The target was an HPF/RaiA family ribosome-associated protein from a Saprospiraceae bacterium.

Target sequence: MMTVSIQSVHFDADQKLLNYIESKVQSLSRLLKGHKIHARIVLRLEKVSRIQDKIVEIIVDLPKKTCIAKSINKSFDKALAEALGSLKMQARKHMDKLQNE

Starting nanobody (numbered sequentially, not by an antibody scheme): QVQLVESGGGLVQAGGSLRLSCAASRRTLSSYVVAWFRQAPGKEREFVAKISKSGILVTYGDSVKGRFTISRDKGKNTVYLQMDSLKPEDTAVYYCAAVTGGFSVSRPSAFDYWGQGTQVTVSS

The predicted pose of the binder on its target:
Amino acid sequence: MMTVSIQSVHFDADQKLLNYIESKVQSLSRLLKGHKIHARIVLRLEKVSRIQDKIVEIIVDLPKKTCIAKSINKSFDKALAEALGSLKMQARKHMDKLQNE
Amino acid sequence: QVQLVESGGGLVQAGGSLRLSCAASRRTLSSYVVAWFRQAPGKEREFVAKISKSGILVTYGDSVKGRFTISRDKGKNTVYLQMDSLKPEDTAVYYCAAVTGGFSVSRPSAFDYWGQGTQVTVSS
Repeated sequence: MMTVSIQSVHFDADQKLLNYIESKVQSLSRLLKGHKIHARIVLRLEKVSRIQDKIVEIIVDLPKKTCIAKSINKSFDKALAEALGSLKMQARKHMDKLQNE
Repeated sequence: QVQLVESGGGLVQAGGSLRLSCAASRRTLSSYVVAWFRQAPGKEREFVAKISKSGILVTYGDSVKGRFTISRDKGKNTVYLQMDSLKPEDTAVYYCAAVTGGFSVSRPSAFDYWGQGTQVTVSS
């Protein structure tokens, strides 16, 4: 079973964002089925003004490796999608490597 | 109506561990967001941790991050709070609370059902 801890740095994530995160992490859960995995998602706002100011960082501890992905975008939805895509690629590659040992 | 019952409190030395349990007397907790709060003498209730209905999302109070872990059992009948690396500052009455609403709010007023509390005492 996978759990995801959410941290919103210096702001409160609203219910729509939390629902979106919960729905999107299902694809990570399917990829890592059969393993007890804890993921951490950190949501930040960039303090130095830019158009792309929503930051998502995802950290997953796998056997023998910590996978980290970070993205910045105009919205948390887009930043999450990008970071999650990158994280899943890293995790797939690592899990495939472990199977070939 | 839901009656919540906490268990697992007690006396432990600093650096030790305890696991608290929360269960409902007449139904499962599967349709509830469940949270732990704590209250030290003379202080207001402090948010400790919460877990979504599905068990997928969790959040923690700043003072307990990295030391405490909230979880559900497979049947979603029980919610646990694993407390590791305990400090004297963790001494408090710990309360389980539940609500059918959303996961976004960590204030005590957002929760409809409360247990009676279980005492945790951490000696130095």

Nothing was measured in the lab, and every structure and effect described here is a computed prediction.

The first trial made the mutation Ser54Arg in the binder's CDR2, where the serine hydrogen-bonded to Glu22 on a target helix. The predicted affinity fell far below that of the starting design. The variant could not be placed on the target with confidence. Arginine can pair with glutamate, but it was probably too long for a spot where a small hydroxyl already reached the acid.

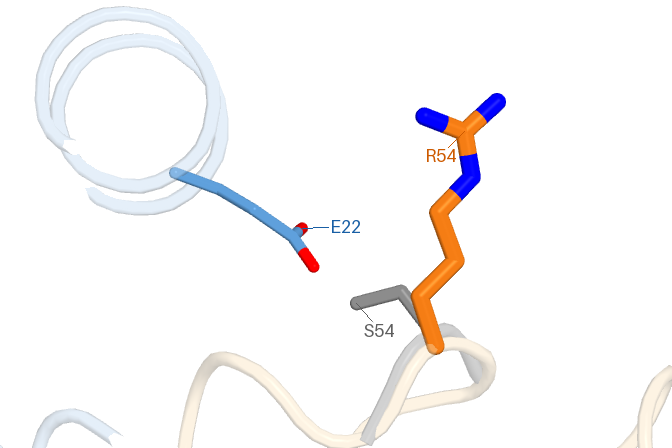
Ser54Arg near target Glu22, with the variant laid onto the earlier pose; in the close-ups the old side chain is gray, the new one orange and the target's residues blue. Each close-up shows one of several predicted models, with close polar atoms joined by dashes; some don't hold up in repeat predictions, and the text doesn't count them.

Trial 2 introduced Val58Phe in CDR2. The valine formed backbone hydrogen bonds with target Val4 and Ile6, pairing with that strand as in a β-sheet, and its side chain lay against target Ser5. Following this mutation, predicted binding was greatly reduced. No reliable pose emerged. A large, rigid ring may have kept the two backbones from coming close enough to pair.

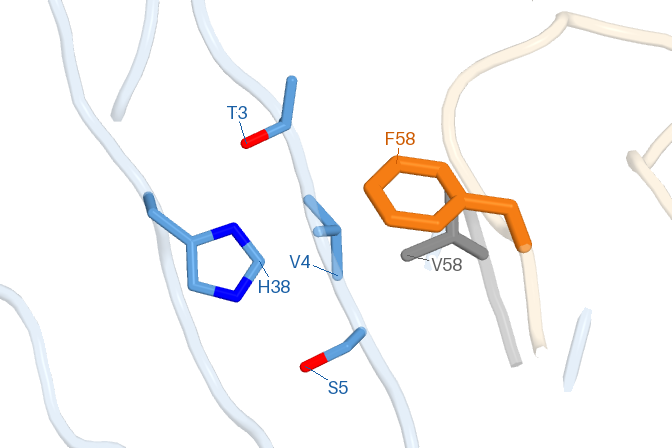
Val58Phe with target Thr3, Val4, Ser5 and His38.

Trial 3 tested Leu57Ile, also in CDR2. The leucine sat between the target's strand and helix, touching Val4 and Ile6 on one and Leu18 and Glu22 on the other. In the prediction, this was a large step back from the starting design. The binder's position became uncertain. Isoleucine is as large and as hydrophobic as leucine but branches closer to the backbone, which suggested that the site was sensitive to shape.

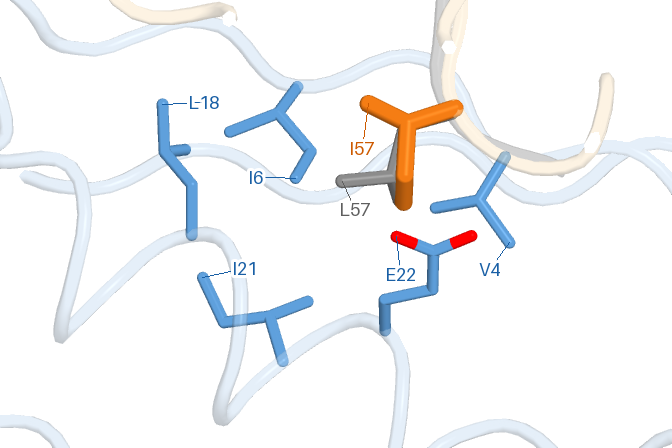
Leu57Ile among target Val4, Ile6, Leu18, Ile21 and Glu22.

Trial 4 made the CDR2 mutation Thr59Ile, replacing a threonine that rested against target Ile6. Put simply, the binder was predicted to hold the target much more tightly, and this variant became the best design so far. The isoleucine only grazed Ile6, so the contacts did not explain the gain. One possibility was that losing a hydroxyl, while keeping the branched shape, suited the hydrophobic surroundings.

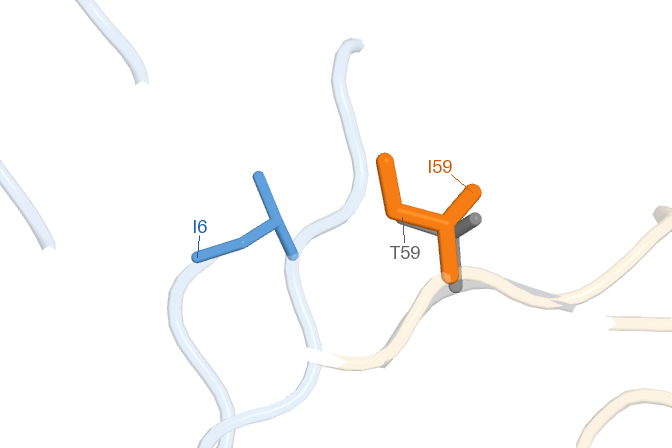
Thr59Ile next to target Ile6.

Trial 5 moved to CDR3 with Ser104Tyr. The serine lay against Gln15 of the target helix and hydrogen-bonded to it through the binder's backbone. Predicted engagement of the target dropped sharply relative to the best design so far. The variant had no dependable pose. Tyrosine was probably too bulky to sit where the serine had, so close to Gln15.

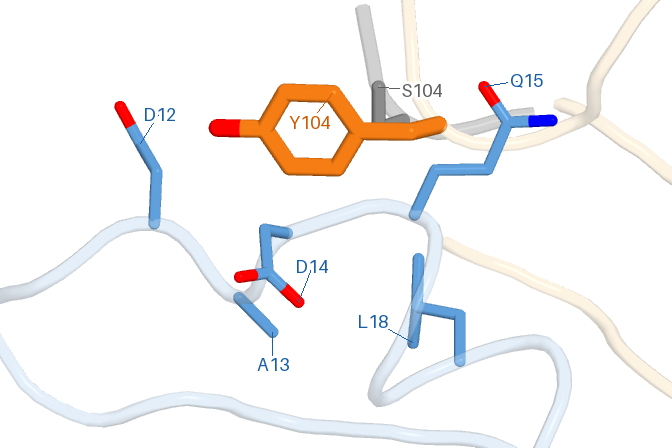
Ser104Tyr with target Asp12, Ala13, Asp14, Gln15 and Leu18.

Trial 6 combined Thr100Asp and Ser104Asn, both in CDR3. Thr100 had no steady contact with the target, while Ser104 held target Gln15 as before. For this variant, the interface was computed to bind about as well as that of the best design so far, and neither mutation was kept. Asp100 also stayed clear of the target, and Asn104 preserved both the backbone hydrogen bond and the packing with Gln15. Another compact polar residue apparently could do the serine's job.

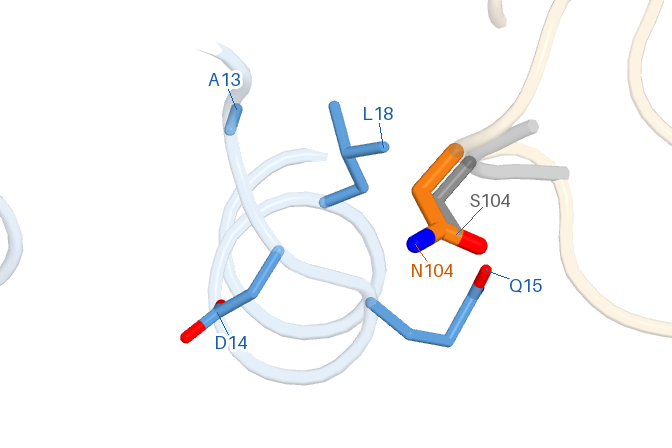
Ser104Asn with target Ala13, Asp14, Gln15 and Leu18.

Trial 7 paired Ile59Phe in CDR2 with Ser104Gly in CDR3. The isoleucine lightly touched target Ile6, and the serine had its packing and backbone hydrogen bond with target Gln15. The modelled affinity of this variant trailed that of the best design so far by a wide margin. Phe59 packed against target Ile6 and Leu18, but Gly104 lost the hydrogen bond and only brushed Gln15 and Leu18. A looser hold on Gln15, crowding by the ring, or both could have been responsible.

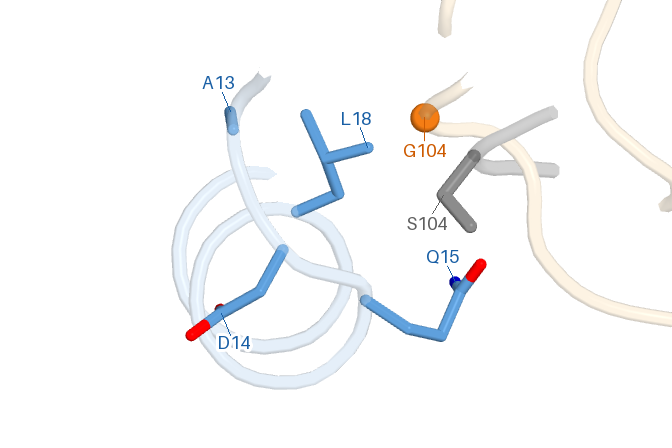
Ser104Gly with target Ala13, Asp14, Gln15 and Leu18.

Trial 8 returned to CDR2 with Leu57Lys, at the leucine that bridged target Val4, Ile6, Leu18 and Glu22. After this mutation, predicted binding was far weaker than in the best design so far. No convincing complex was obtained. Although Glu22 offered an opposite charge, the rest of the site was hydrophobic, and partly burying a lysine there probably cost more than a salt bridge could return.

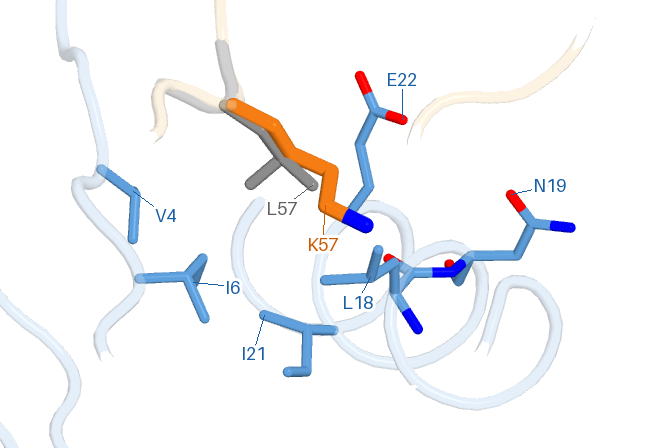
Leu57Lys, laid onto the earlier pose, among target Val4, Ile6, Leu18, Asn19, Ile21 and Glu22.

Trial 9 tested Ile59Tyr alone, replacing the binder isoleucine that just reached target Ile6. The prediction was a large regression from the best design so far. The tyrosine packed against Ile6 and gained a hydrogen bond to target Ser8, so the contacts alone gave no reason for the loss. Together with the phenylalanine variant, it hinted that an aromatic ring at position 59 disturbed the fit of the surrounding interface.

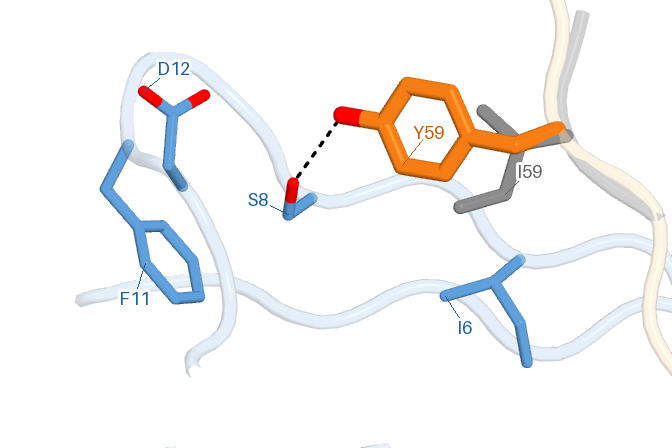
Ile59Tyr with target Ile6, Ser8, Phe11 and Asp12.

Trial 10 made Ile56Ser in CDR2. The isoleucine shared a backbone hydrogen bond with target Val4 and leaned on target Glu22 with its side chain. This mutation left the binder with a much weaker predicted hold than the best design so far. Its placement on the target was unresolved. Serine has the same backbone groups, so the likely loss was the side chain's packing against the helix, along with isoleucine's preference for an extended strand.

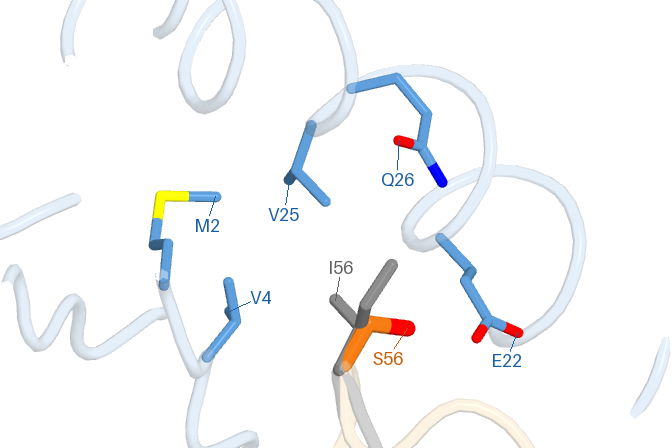
Ile56Ser, laid onto the earlier pose, with target Met2, Val4, Glu22, Val25 and Gln26.

Trial 11 introduced Leu57Ser, again replacing the binder leucine wedged among target Val4, Ile6, Leu18 and Glu22. Computed engagement of the target fell far short of the best design so far. Here too, the pose could not be trusted. A small polar side chain would presumably have left the hydrophobic space between strand and helix unfilled.

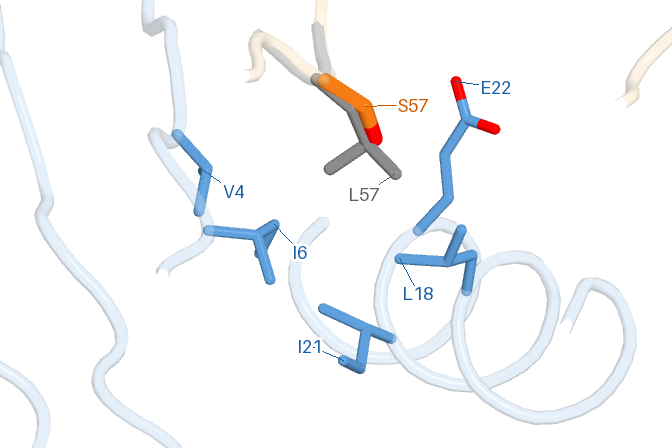
Leu57Ser, laid onto the earlier pose, among target Val4, Ile6, Leu18, Ile21 and Glu22.

Trial 12 made Gly102Leu in CDR3, where the glycine had only marginal contact with target Gln15. For this variant, the interface was predicted to bind better, and it became the best design so far, carrying both Ile59 and Leu102. The leucine packed against Gln15. It probably helped by covering the nonpolar part of that side chain, and replacing a glycine may also have steadied the loop.

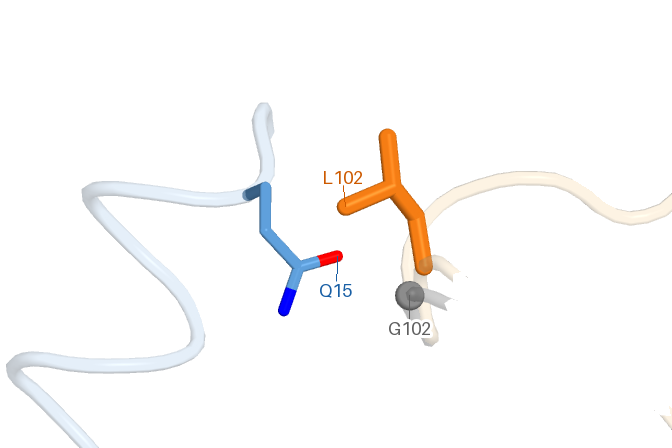
Gly102Leu next to target Gln15.

Trial 13 combined Ser52Arg in CDR2 with Ser104Tyr in CDR3. In the best design so far, Ser52 only skimmed target Glu22, while Ser104 packed against target Gln15 and hydrogen-bonded to it through both backbone and side chain. The pair conferred a lower predicted affinity than that design had, and was not kept.

Arg52 formed a salt bridge with target Glu22, hydrogen-bonded to Gln15 and Asn19, and packed against Leu18 and Glu22. Tyr104 left Gln15, hydrogen-bonding to target Ser8 and lying against Ser8, Asp12, Ala13 and Leu18. Elsewhere, binder Gly101 gained a backbone hydrogen bond to target Gln15, and binder Phe103 reached target Ile6. However, binder Tyr60, Lys65 and Leu102 lost their packing against target Ser5, Gln7 and Gln15, respectively. The binder seemed to have shifted into a less favorable arrangement, though neither mutation could be singled out as the cause.

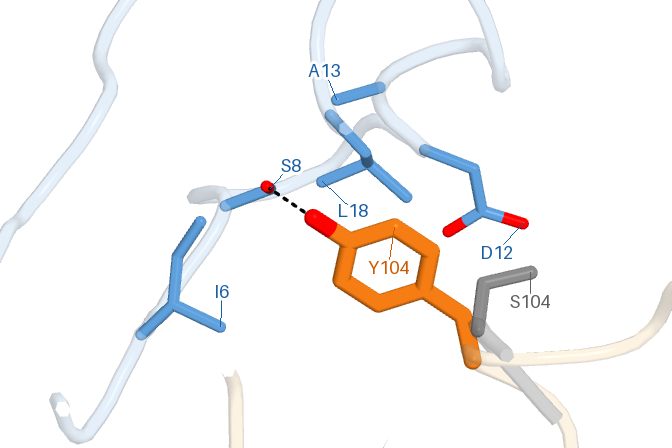
Ser104Tyr with target Ile6, Ser8, Asp12, Ala13 and Leu18, with the old binder laid onto the new pose.

Trial 14 paired Val58Leu in CDR2 with Val99Thr in CDR3. Val58 lay against target Thr3 and Ser5 and made its backbone hydrogen bonds to Val4 and Ile6, whereas Val99 had no lasting target contact. Following these mutations, predicted binding was enhanced, and both were carried into the best design so far. Leu58 kept the valine's contacts and added packing against target Val4, while Thr99 remained away from the target. Nearby, binder Ile59 gained contact with target Leu18, and binder Leu57 lost contact with Val4. Leucine may have covered more of the strand while flexing in a way phenylalanine could not, but its effect was not separated from that of Thr99.

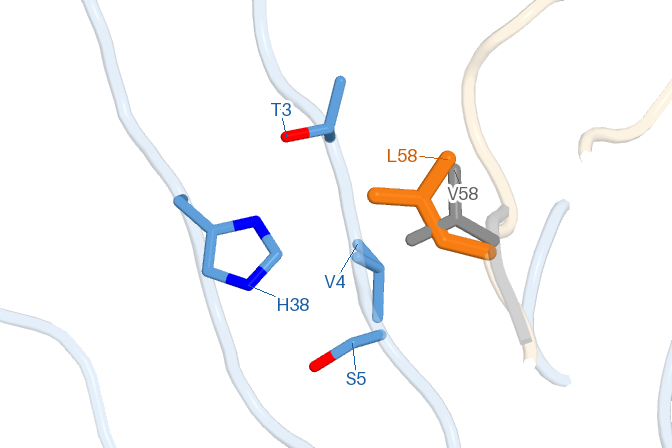
Val58Leu with target Thr3, Val4, Ser5 and His38.

Trial 15 tested Leu57Val, at a binder leucine that now packed against target Ile6, Leu18 and Glu22. The model indicated a large decline from the best design so far. The valine touched target Val4, Ile6 and Glu22 but no longer reached Leu18. Since isoleucine, lysine and serine had also fared poorly, the site seemed to need leucine's combination of length, hydrophobicity and branching away from the backbone.

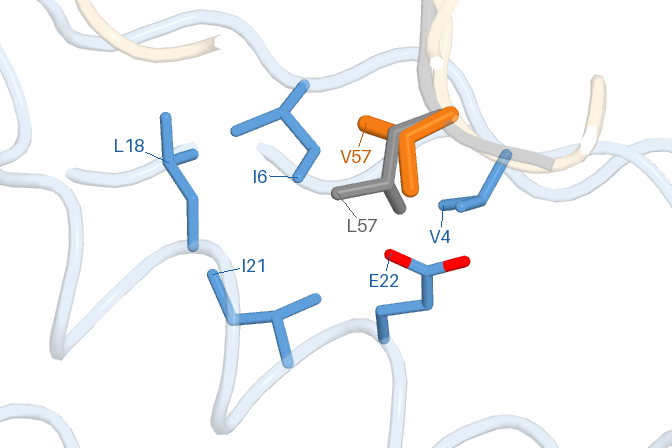
Leu57Val among target Val4, Ile6, Leu18, Ile21 and Glu22.

Trial 16 made Ile59Thr, restoring the binder's starting residue where the isoleucine now rested against target Leu18. In plain terms, the binder was expected to stick less tightly than the best design so far, which therefore kept its isoleucine. The threonine lost the Leu18 contact and made only a glancing one with target Ile6. This agreed with trial 4 and suggested a preference for a medium-sized aliphatic side chain.

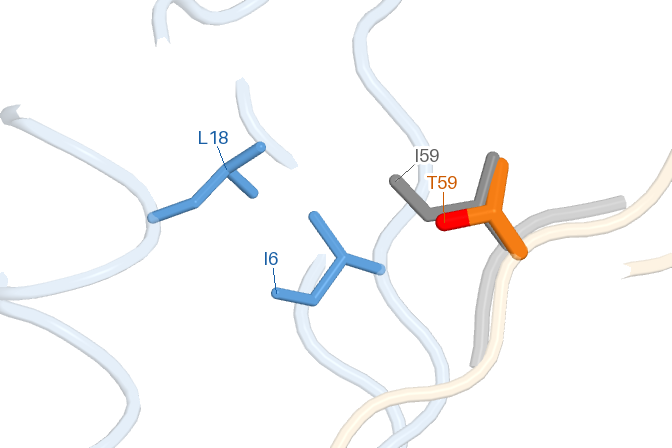
Ile59Thr with target Ile6 and Leu18.

The best design overall came from trial 14 and carried Val58Leu, Thr59Ile, Val99Thr and Gly102Leu. It was predicted to bind far better than the starting nanobody, with a confidently modelled interface.

Final sequence: QVQLVESGGGLVQAGGSLRLSCAASRRTLSSYVVAWFRQAPGKEREFVAKISKSGILLIYGDSVKGRFTISRDKGKNTVYLQMDSLKPEDTAVYYCAATTGLFSVSRPSAFDYWGQGTQVTVSS

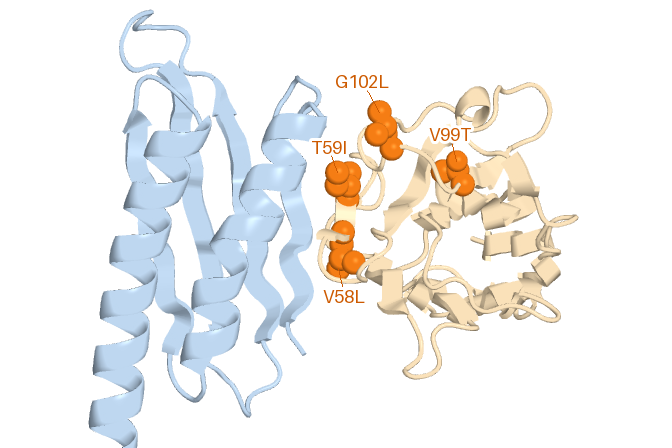
The whole final complex, with the target pale blue, the binder pale orange and the side chains that differ from the start as orange spheres.

The predictions favored a binder whose CDR2 paired with the target strand, through backbone hydrogen bonds from binder positions 56 and 58 to target Val4 and Ile6, and laid aliphatic side chains against the strand and helix. The preferred residues were isoleucine at 56 against target Glu22, leucine at 57 against Ile6, Leu18 and Glu22, and isoleucine at 59 against Leu18. Position 58 accepted valine or leucine, the latter tested only alongside Thr99, and the small Ser54 supplied a hydrogen bond to Glu22. In the framework, binder Tyr60 and Lys65 extended the interface to target Ser5 and Gln7, although the lysine sat near the like charge of target Arg40.

In CDR3, the predictions favored surrounding target Gln15. Leu102 packed against it, Phe103 hydrogen-bonded to it through the backbone while touching target Leu18, and a compact polar residue at 104, serine or apparently asparagine, completed the hold. They argued against aromatic rings at binder positions 58, 59 and 104, arginine at 54, serine at 56 and every replacement tried for Leu57. Extra hydrogen bonds or a salt bridge did not by themselves improve predicted binding, and the better designs all preserved the strand pairing and the grip on Gln15.